# Substitutions in a nanobody against a Lactococcus helix-turn-helix regulator

The target, a helix-turn-helix transcriptional regulator from Lactococcus: MESFSERLIYLRNSHNLTPKEVREAMELSPATYSRYEKGLRVPNNEMILNFAMFYEVSPMYMLGFSHLQNGEDFLLDVLEEIESEDTPEGLKAKYALKEYRKKFAE

The starting nanobody: DVQLQESGGGLVQAGGSLRLSCAASGSLSSMFNVGWWRQAPGKEREFVARIFYNGKITLADSVKGRFTISIDSAENTLALQMNRLKPEDTAVYYCFAQRGRSYWGQGTQVTVSS

Co-folded model of the target and the binder:
């Protein structure tokens, strides 16, 4: 799974923003923001939420619990991971995914 | 795609007050931050005030105690109350909203005469 700093750089580049534009939006010093992008410091939860709100991505993506930027895709990823388990929870996840996917079948 | 339109600018004597308003075509409460910037002739645009999605308010040092920023959720407008105006406050004032992408109004002129 990509690091927080790698996700931060990816999001900034995909939005065509400079580090200055992002740190000004977050009211961060250049030194503090640089440390976040270099992986020398991990922001607290409030700052992580600020980044998620700014980039319109799931906080779970920013925290590294999902490769997926939106919440629906995150939940699908969790269910798919669980469905691979040979457990009662895995069986429930399989049924839940089947019901969800029927919405998109004609 | 948010459209922003400022109003309320004009000419005022030093020590006076003005209230700027910004109407938005999209919900201001859904933005990461909303605020005001200004640009005097021959100068770079400078930050004035903003409100973040969590309610935090930040003002530039030069306007603290004189300017107040607020959102009217019912009208979906952003306001800047400017009191004790100084000639140094003369500028074009721009409404600003941001959620990744930035949105700018066309600006409204504020002129403070001595």

The site on the target combines helical residues, including Ala25, Met26, Asn50, Met53 and Phe54, with two acidic loop residues, Glu27 and Glu56. The nanobody meets it with all three of its binding loops, CDR1, CDR2 and CDR3. Numbering is sequential along each chain and follows no antibody scheme.

All structures and outcomes here are computed, and none has been confirmed by experiment. Each design is made from the running best and compared with it, beginning with the starting nanobody. Substitutions always refer to the binder.

## Design 1: Tyr53Leu

Binder Tyr53, in CDR2, hydrogen-bonds to target Asn50 and rests against both that residue and Met53. For Tyr53Leu, predicted binding is much lower. The model cannot place the variant reliably. Leucine is shorter and has no hydroxyl, so it probably cannot replace either the ring contact or the bond.

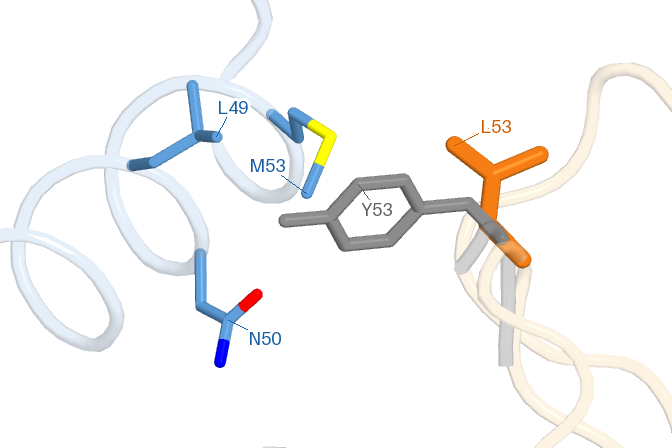
Tyr53Leu near target Leu49, Asn50 and Met53, with the old side chain in gray, the new one in orange and target residues in blue. In every panel, a dashed line is a polar contact in that particular model; some don't hold up in repeat predictions, and the text doesn't count them.

## Design 2: Gln98Val and Arg99His

In CDR3, Gln98 touches target Phe54, and Arg99 forms a salt bridge with target Glu56. After Gln98Val and Arg99His, the modelled interface is plausibly far less stable. No dependable binding arrangement emerges. Valine shortens one side chain and histidine largely removes the other's charge, but their effects cannot be separated.

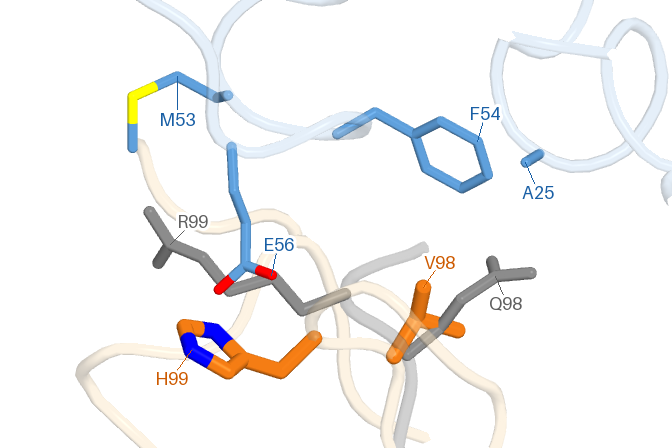
Gln98Val and Arg99His, overlaid on the earlier design's pose, with target Ala25, Met53, Phe54 and Glu56.

## Design 3: Arg99Gln

Here Arg99, which lies against target Glu56 and pairs with its charge, changes alone. The binder with Arg99Gln is predicted to outbind the running best, and takes its place. Gln99 still touches Glu56 and now hydrogen-bonds to the backbone of target Met53 and Phe54. These bonds plausibly outweigh an exposed salt bridge, which must compete with water.

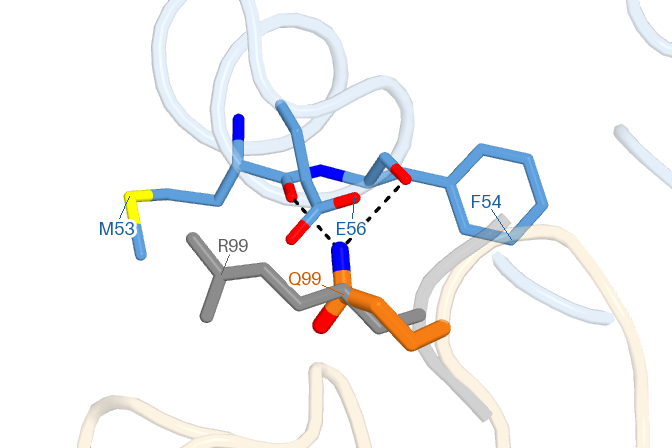
Arg99Gln with target Met53, Phe54 and Glu56.

## Design 4: Thr58Ser and Gly100Pro

Thr58, in CDR2, touches and hydrogen-bonds to target Glu27. Gly100, in CDR3, makes a backbone-to-backbone hydrogen bond with target Phe54. With Thr58Ser and Gly100Pro, predicted affinity improves, and both are carried forward.

Ser58 keeps the bond to Glu27 with less bulk. Pro100 gives up the backbone bond but nestles against target His15, Leu17 and Phe54. Its ring may supply useful nonpolar contact and stiffen the loop, although the gain can be credited only to the pair.

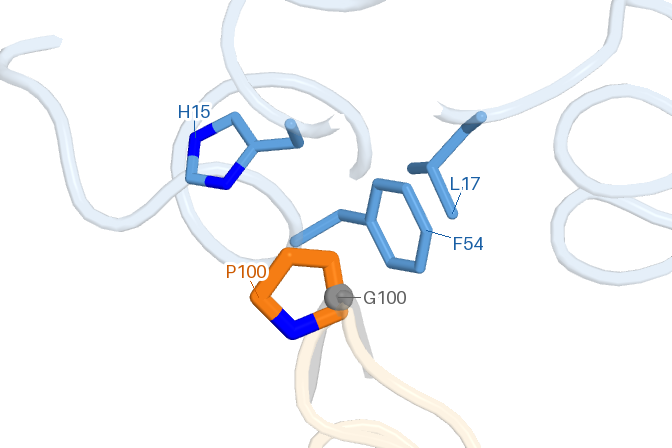
Gly100Pro with target His15, Leu17 and Phe54.

## Design 5: Phe32Ile

In the running best, Phe32 of CDR1 sits among target Ala25, Met26, Asn50, Met53 and Phe54. In the computational screen, Phe32Ile is predicted to weaken binding sharply. The variant's position on the target becomes uncertain. Isoleucine is also hydrophobic, but its branched shape probably cannot fill the space as a flat ring does.

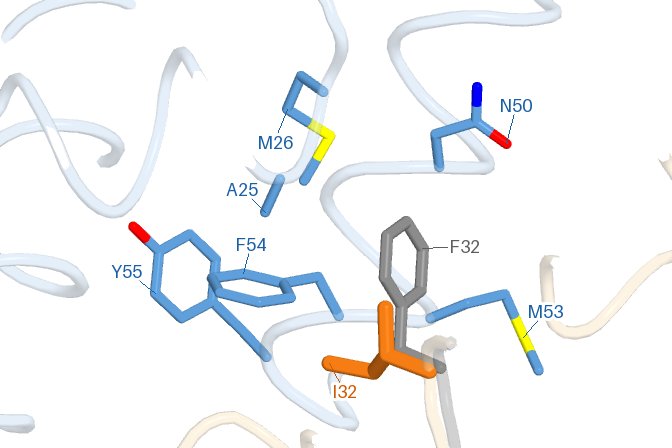
Phe32Ile, overlaid on the earlier design's pose, with target Ala25, Met26, Asn50, Met53, Phe54 and Tyr55.

## Design 6: Tyr53His

Histidine offers a smaller, polar ring in place of Tyr53, which contacts target Asn50 and Met53. In the Tyr53His variant, predicted recognition of the target is far poorer than in the running best. His53 touches Met53 but no longer engages Asn50, suggesting that a ring needs tyrosine's reach to serve both.

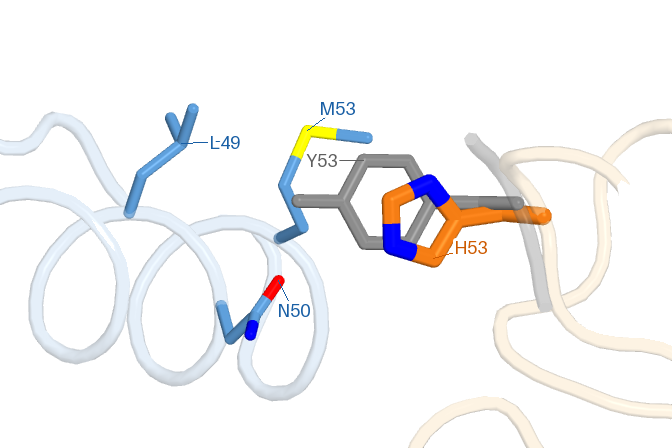
Tyr53His with target Leu49, Asn50 and Met53.

## Design 7: Phe32Tyr

This substitution adds a hydroxyl to the ring lying between target Ala25, Met26, Asn50, Met53 and Phe54. For Phe32Tyr, predicted binding is about steady, and the running best stays. Tyr32 keeps all these contacts except Ala25, while binder Pro100 picks up target Tyr55. The shared ring seems to do the work, with no evident benefit from the hydroxyl.

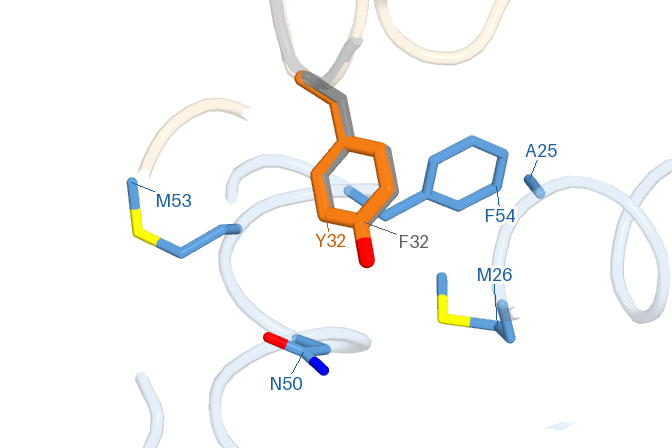
Phe32Tyr with target Ala25, Met26, Asn50, Met53 and Phe54.

## Design 8: Phe32Pro

Proline replaces the aromatic side chain that contacts the target's Met26, Met53, Phe54 and their neighbors. The modelled interface after Phe32Pro is plausibly much less stable. The complex has no trustworthy predicted arrangement. Proline's small ring closes onto its own backbone, so it likely leaves the patch uncovered and may distort CDR1.

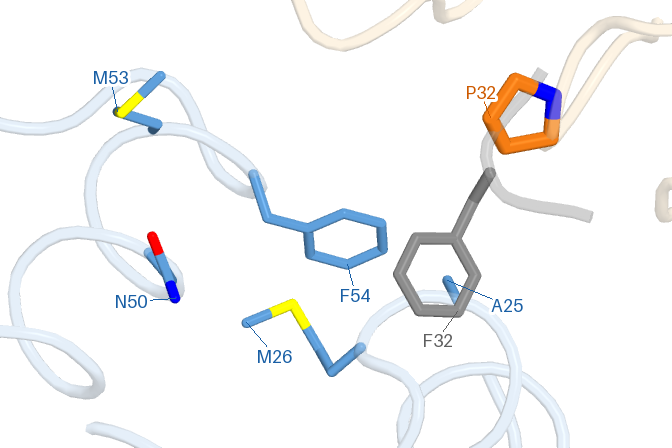
Phe32Pro with target Ala25, Met26, Asn50, Met53 and Phe54.

## Design 9: Gln98Ile

Gln98, which leans against target Phe54, now changes alone. The binder with Gln98Ile is predicted to underperform the running best by a wide margin, and cannot be positioned with confidence. A hydrophobic residue might seem a natural partner for phenylalanine. However, isoleucine, like the valine in design 2, branches next to the backbone and may fit CDR3 poorly.

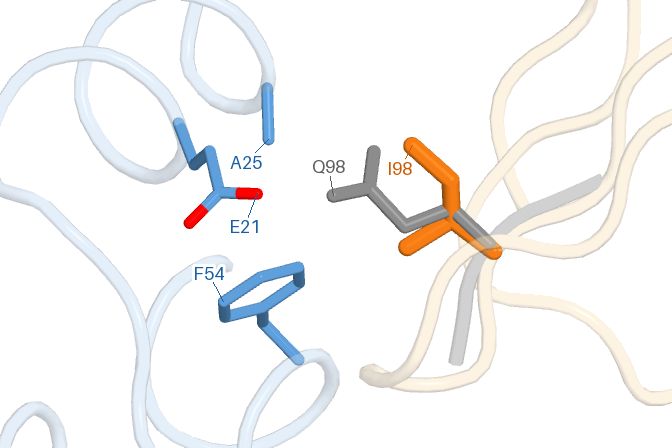
Gln98Ile, overlaid on the earlier design's pose, with target Glu21, Ala25 and Phe54.

## Design 10: Lys56Asn

Binder Lys56, in CDR2, forms a salt bridge with target Glu27. With Lys56Asn, predicted affinity is roughly maintained, and the substitution is not kept. Asn56 makes no consistent contact with the target. The bridge appears dispensable, perhaps because binder Arg50 and Ser58 also engage Glu27.

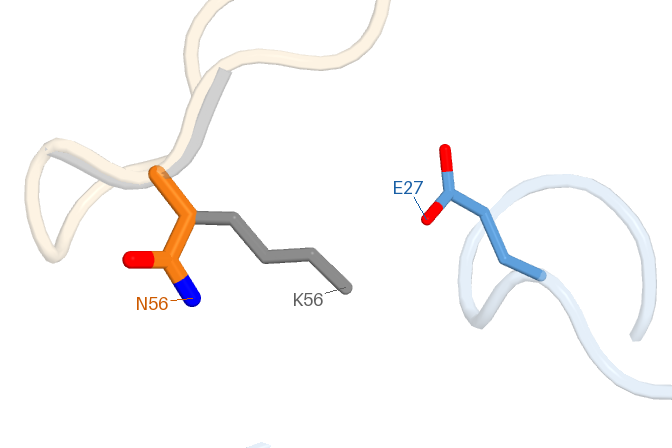
Lys56Asn with target Glu27.

## Design 11: Tyr53Arg

A long, charged side chain replaces the tyrosine that bonds to target Asn50 and covers Met53. In the screen, Tyr53Arg is predicted to weaken binding greatly. Arg53 only grazes target Met53 and Glu56, and binder Phe32 loses its contact with Asn50. Like leucine and histidine, arginine apparently cannot reproduce tyrosine's combination of ring and well-placed hydroxyl.

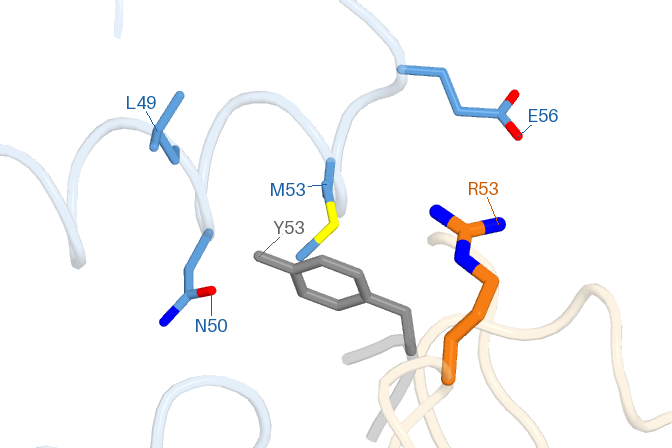
Tyr53Arg with target Leu49, Asn50, Met53 and Glu56.

## Design 12: Phe52Tyr

Phe52, in CDR2, lies against target Glu27. In the Phe52Tyr variant, predicted recognition is improved, and it becomes the running best.

Tyr52 keeps that contact and adds hydrogen bonds to Glu27 and the backbone of target Ala25. Binder Arg50 fits less closely against Glu27 but retains its salt bridge. The hydroxyl probably helps because it finds polar partners here, whereas at binder position 32 it made no bond to the target.

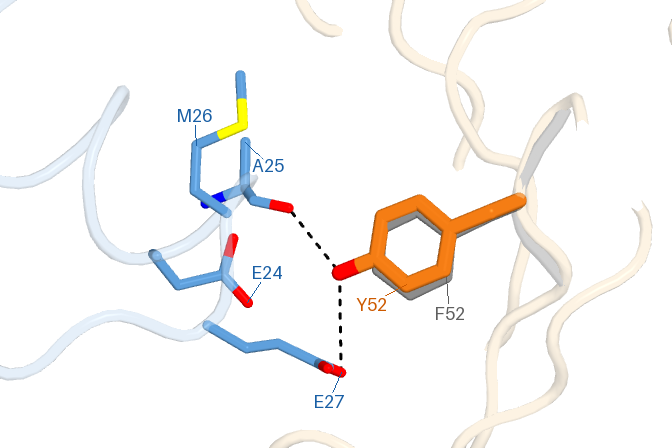
Phe52Tyr with target Glu24, Ala25, Met26 and Glu27.

## Design 13: Phe32Trp and Gln99Arg

Phe32 occupies the patch around target Met26 and Phe54, while Gln99 bonds to the backbone of target Met53 and Phe54. For Phe32Trp with Gln99Arg, predicted binding is much lower. The model finds no convincing fit. Tryptophan may be too bulky, and arginine undoes the gain of design 3, so neither can be blamed alone.

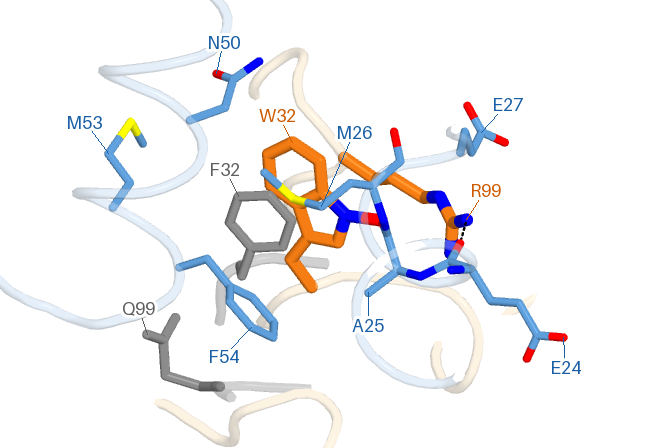
Phe32Trp and Gln99Arg with target residues including Ala25, Met26, Asn50, Met53 and Phe54.

## Design 14: Phe32Pro with Tyr52 present

Proline again replaces the ring that spans target Ala25, Met26, Asn50, Met53 and Phe54, now in a binder carrying Tyr52. The modelled interface after Phe32Pro is plausibly far less stable. Placement is again unreliable, suggesting that the added CDR2 bonds cannot compensate for losing this ring.

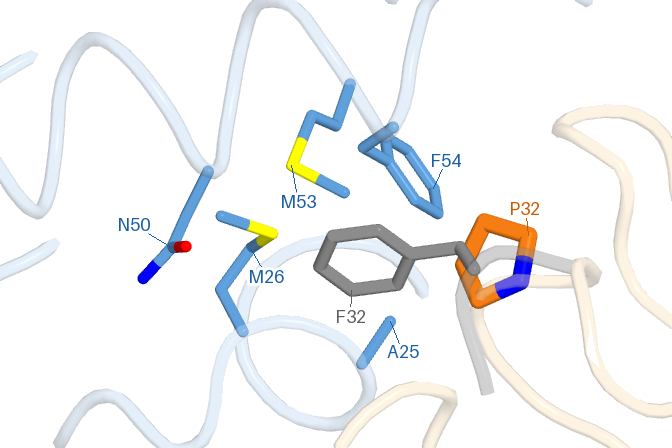
Phe32Pro with target Ala25, Met26, Asn50, Met53 and Phe54.

## Design 15: Arg50Lys

Binder Arg50, in CDR2, forms a salt bridge with target Glu27, and lysine carries the same charge. The binder with Arg50Lys is predicted to underperform the running best. Lys50 touches Glu27 without forming the bridge. Arginine's longer reach and forked tip probably suit this carboxylate better.

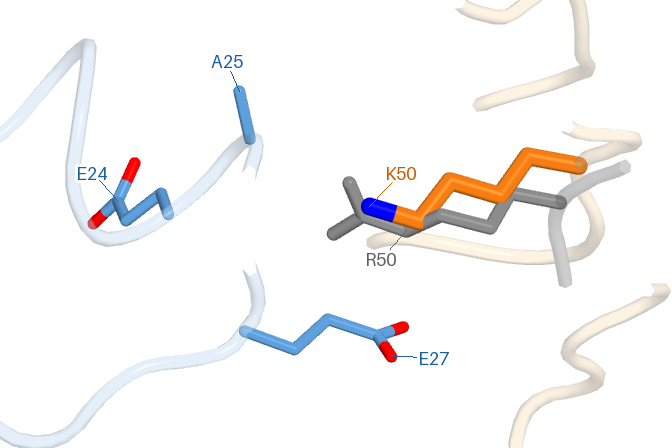
Arg50Lys with target Glu24, Ala25 and Glu27.

## Design 16: Phe32Val and Asn54Asp

Phe32 contacts the target patch around Met26 and Met53, whereas binder Asn54, in CDR2, has no lasting contact with the target. With Phe32Val and Asn54Asp, predicted affinity worsens severely, and the binding arrangement is uncertain. Losing the ring would fit the isoleucine and proline results, but a new negative charge facing an acidic site could also contribute.

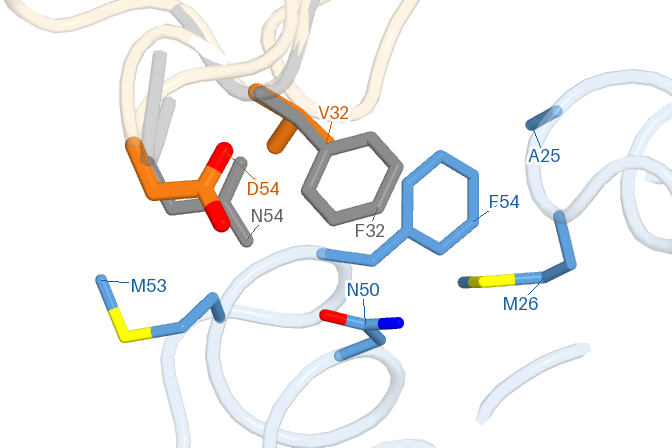
Phe32Val and Asn54Asp, overlaid on the earlier design's pose, with target Ala25, Met26, Asn50, Met53 and Phe54.

## Design 17: Ser58Met

Binder Ser58 hydrogen-bonds to target Glu27. In the screen, Ser58Met is predicted to weaken binding markedly. Met58 touches Glu27 but loses the bond that both serine and threonine make. A bulky nonpolar group is probably a poor neighbor for this charge and may crowd its other partners.

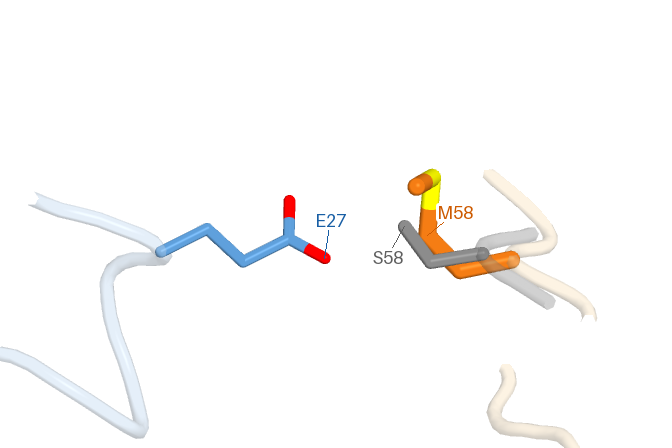
Ser58Met with target Glu27.

## The resulting nanobody

The overall best is design 12, carrying Phe52Tyr, Thr58Ser, Arg99Gln and Gly100Pro. It is predicted to bind far better than the starting nanobody, and its interface is modelled with confidence.

Its sequence: DVQLQESGGGLVQAGGSLRLSCAASGSLSSMFNVGWWRQAPGKEREFVARIYYNGKISLADSVKGRFTISIDSAENTLALQMNRLKPEDTAVYYCFAQQPRSYWGQGTQVTVSS

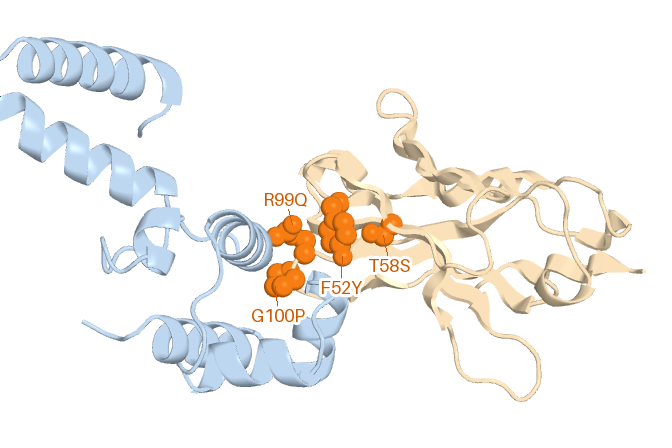
The whole final complex, with the target in pale blue, the binder in pale orange and side chains that differ from the start as orange spheres.

## What this target wants from a binder

The predictions favor two aromatic anchors. Binder position 32 needs phenylalanine or tyrosine against target Met26, Asn50, Met53 and Phe54. Position 53 needs tyrosine, the only residue tried there that both covers target Met53 and bonds to Asn50.

Around target Glu27, they favor well-placed hydrogen-bond donors: arginine at binder position 50, tyrosine at 52 and a small hydroxyl side chain at 58. The charge of binder Lys56 appears optional.

In CDR3, they favor keeping Gln98 beside target Phe54 and using Gln99 to bond to the target backbone. Pro100, against target His15, Leu17 and Phe54, is favored in combination with Ser58.

The predictions argue against nonaromatic residues at binder position 32, leucine, histidine or arginine at 53, lysine at 50, methionine at 58 and isoleucine at 98. Matching charge or hydrophobicity alone does not appear sufficient, as the favored side chains also have the shape and reach to meet their partners.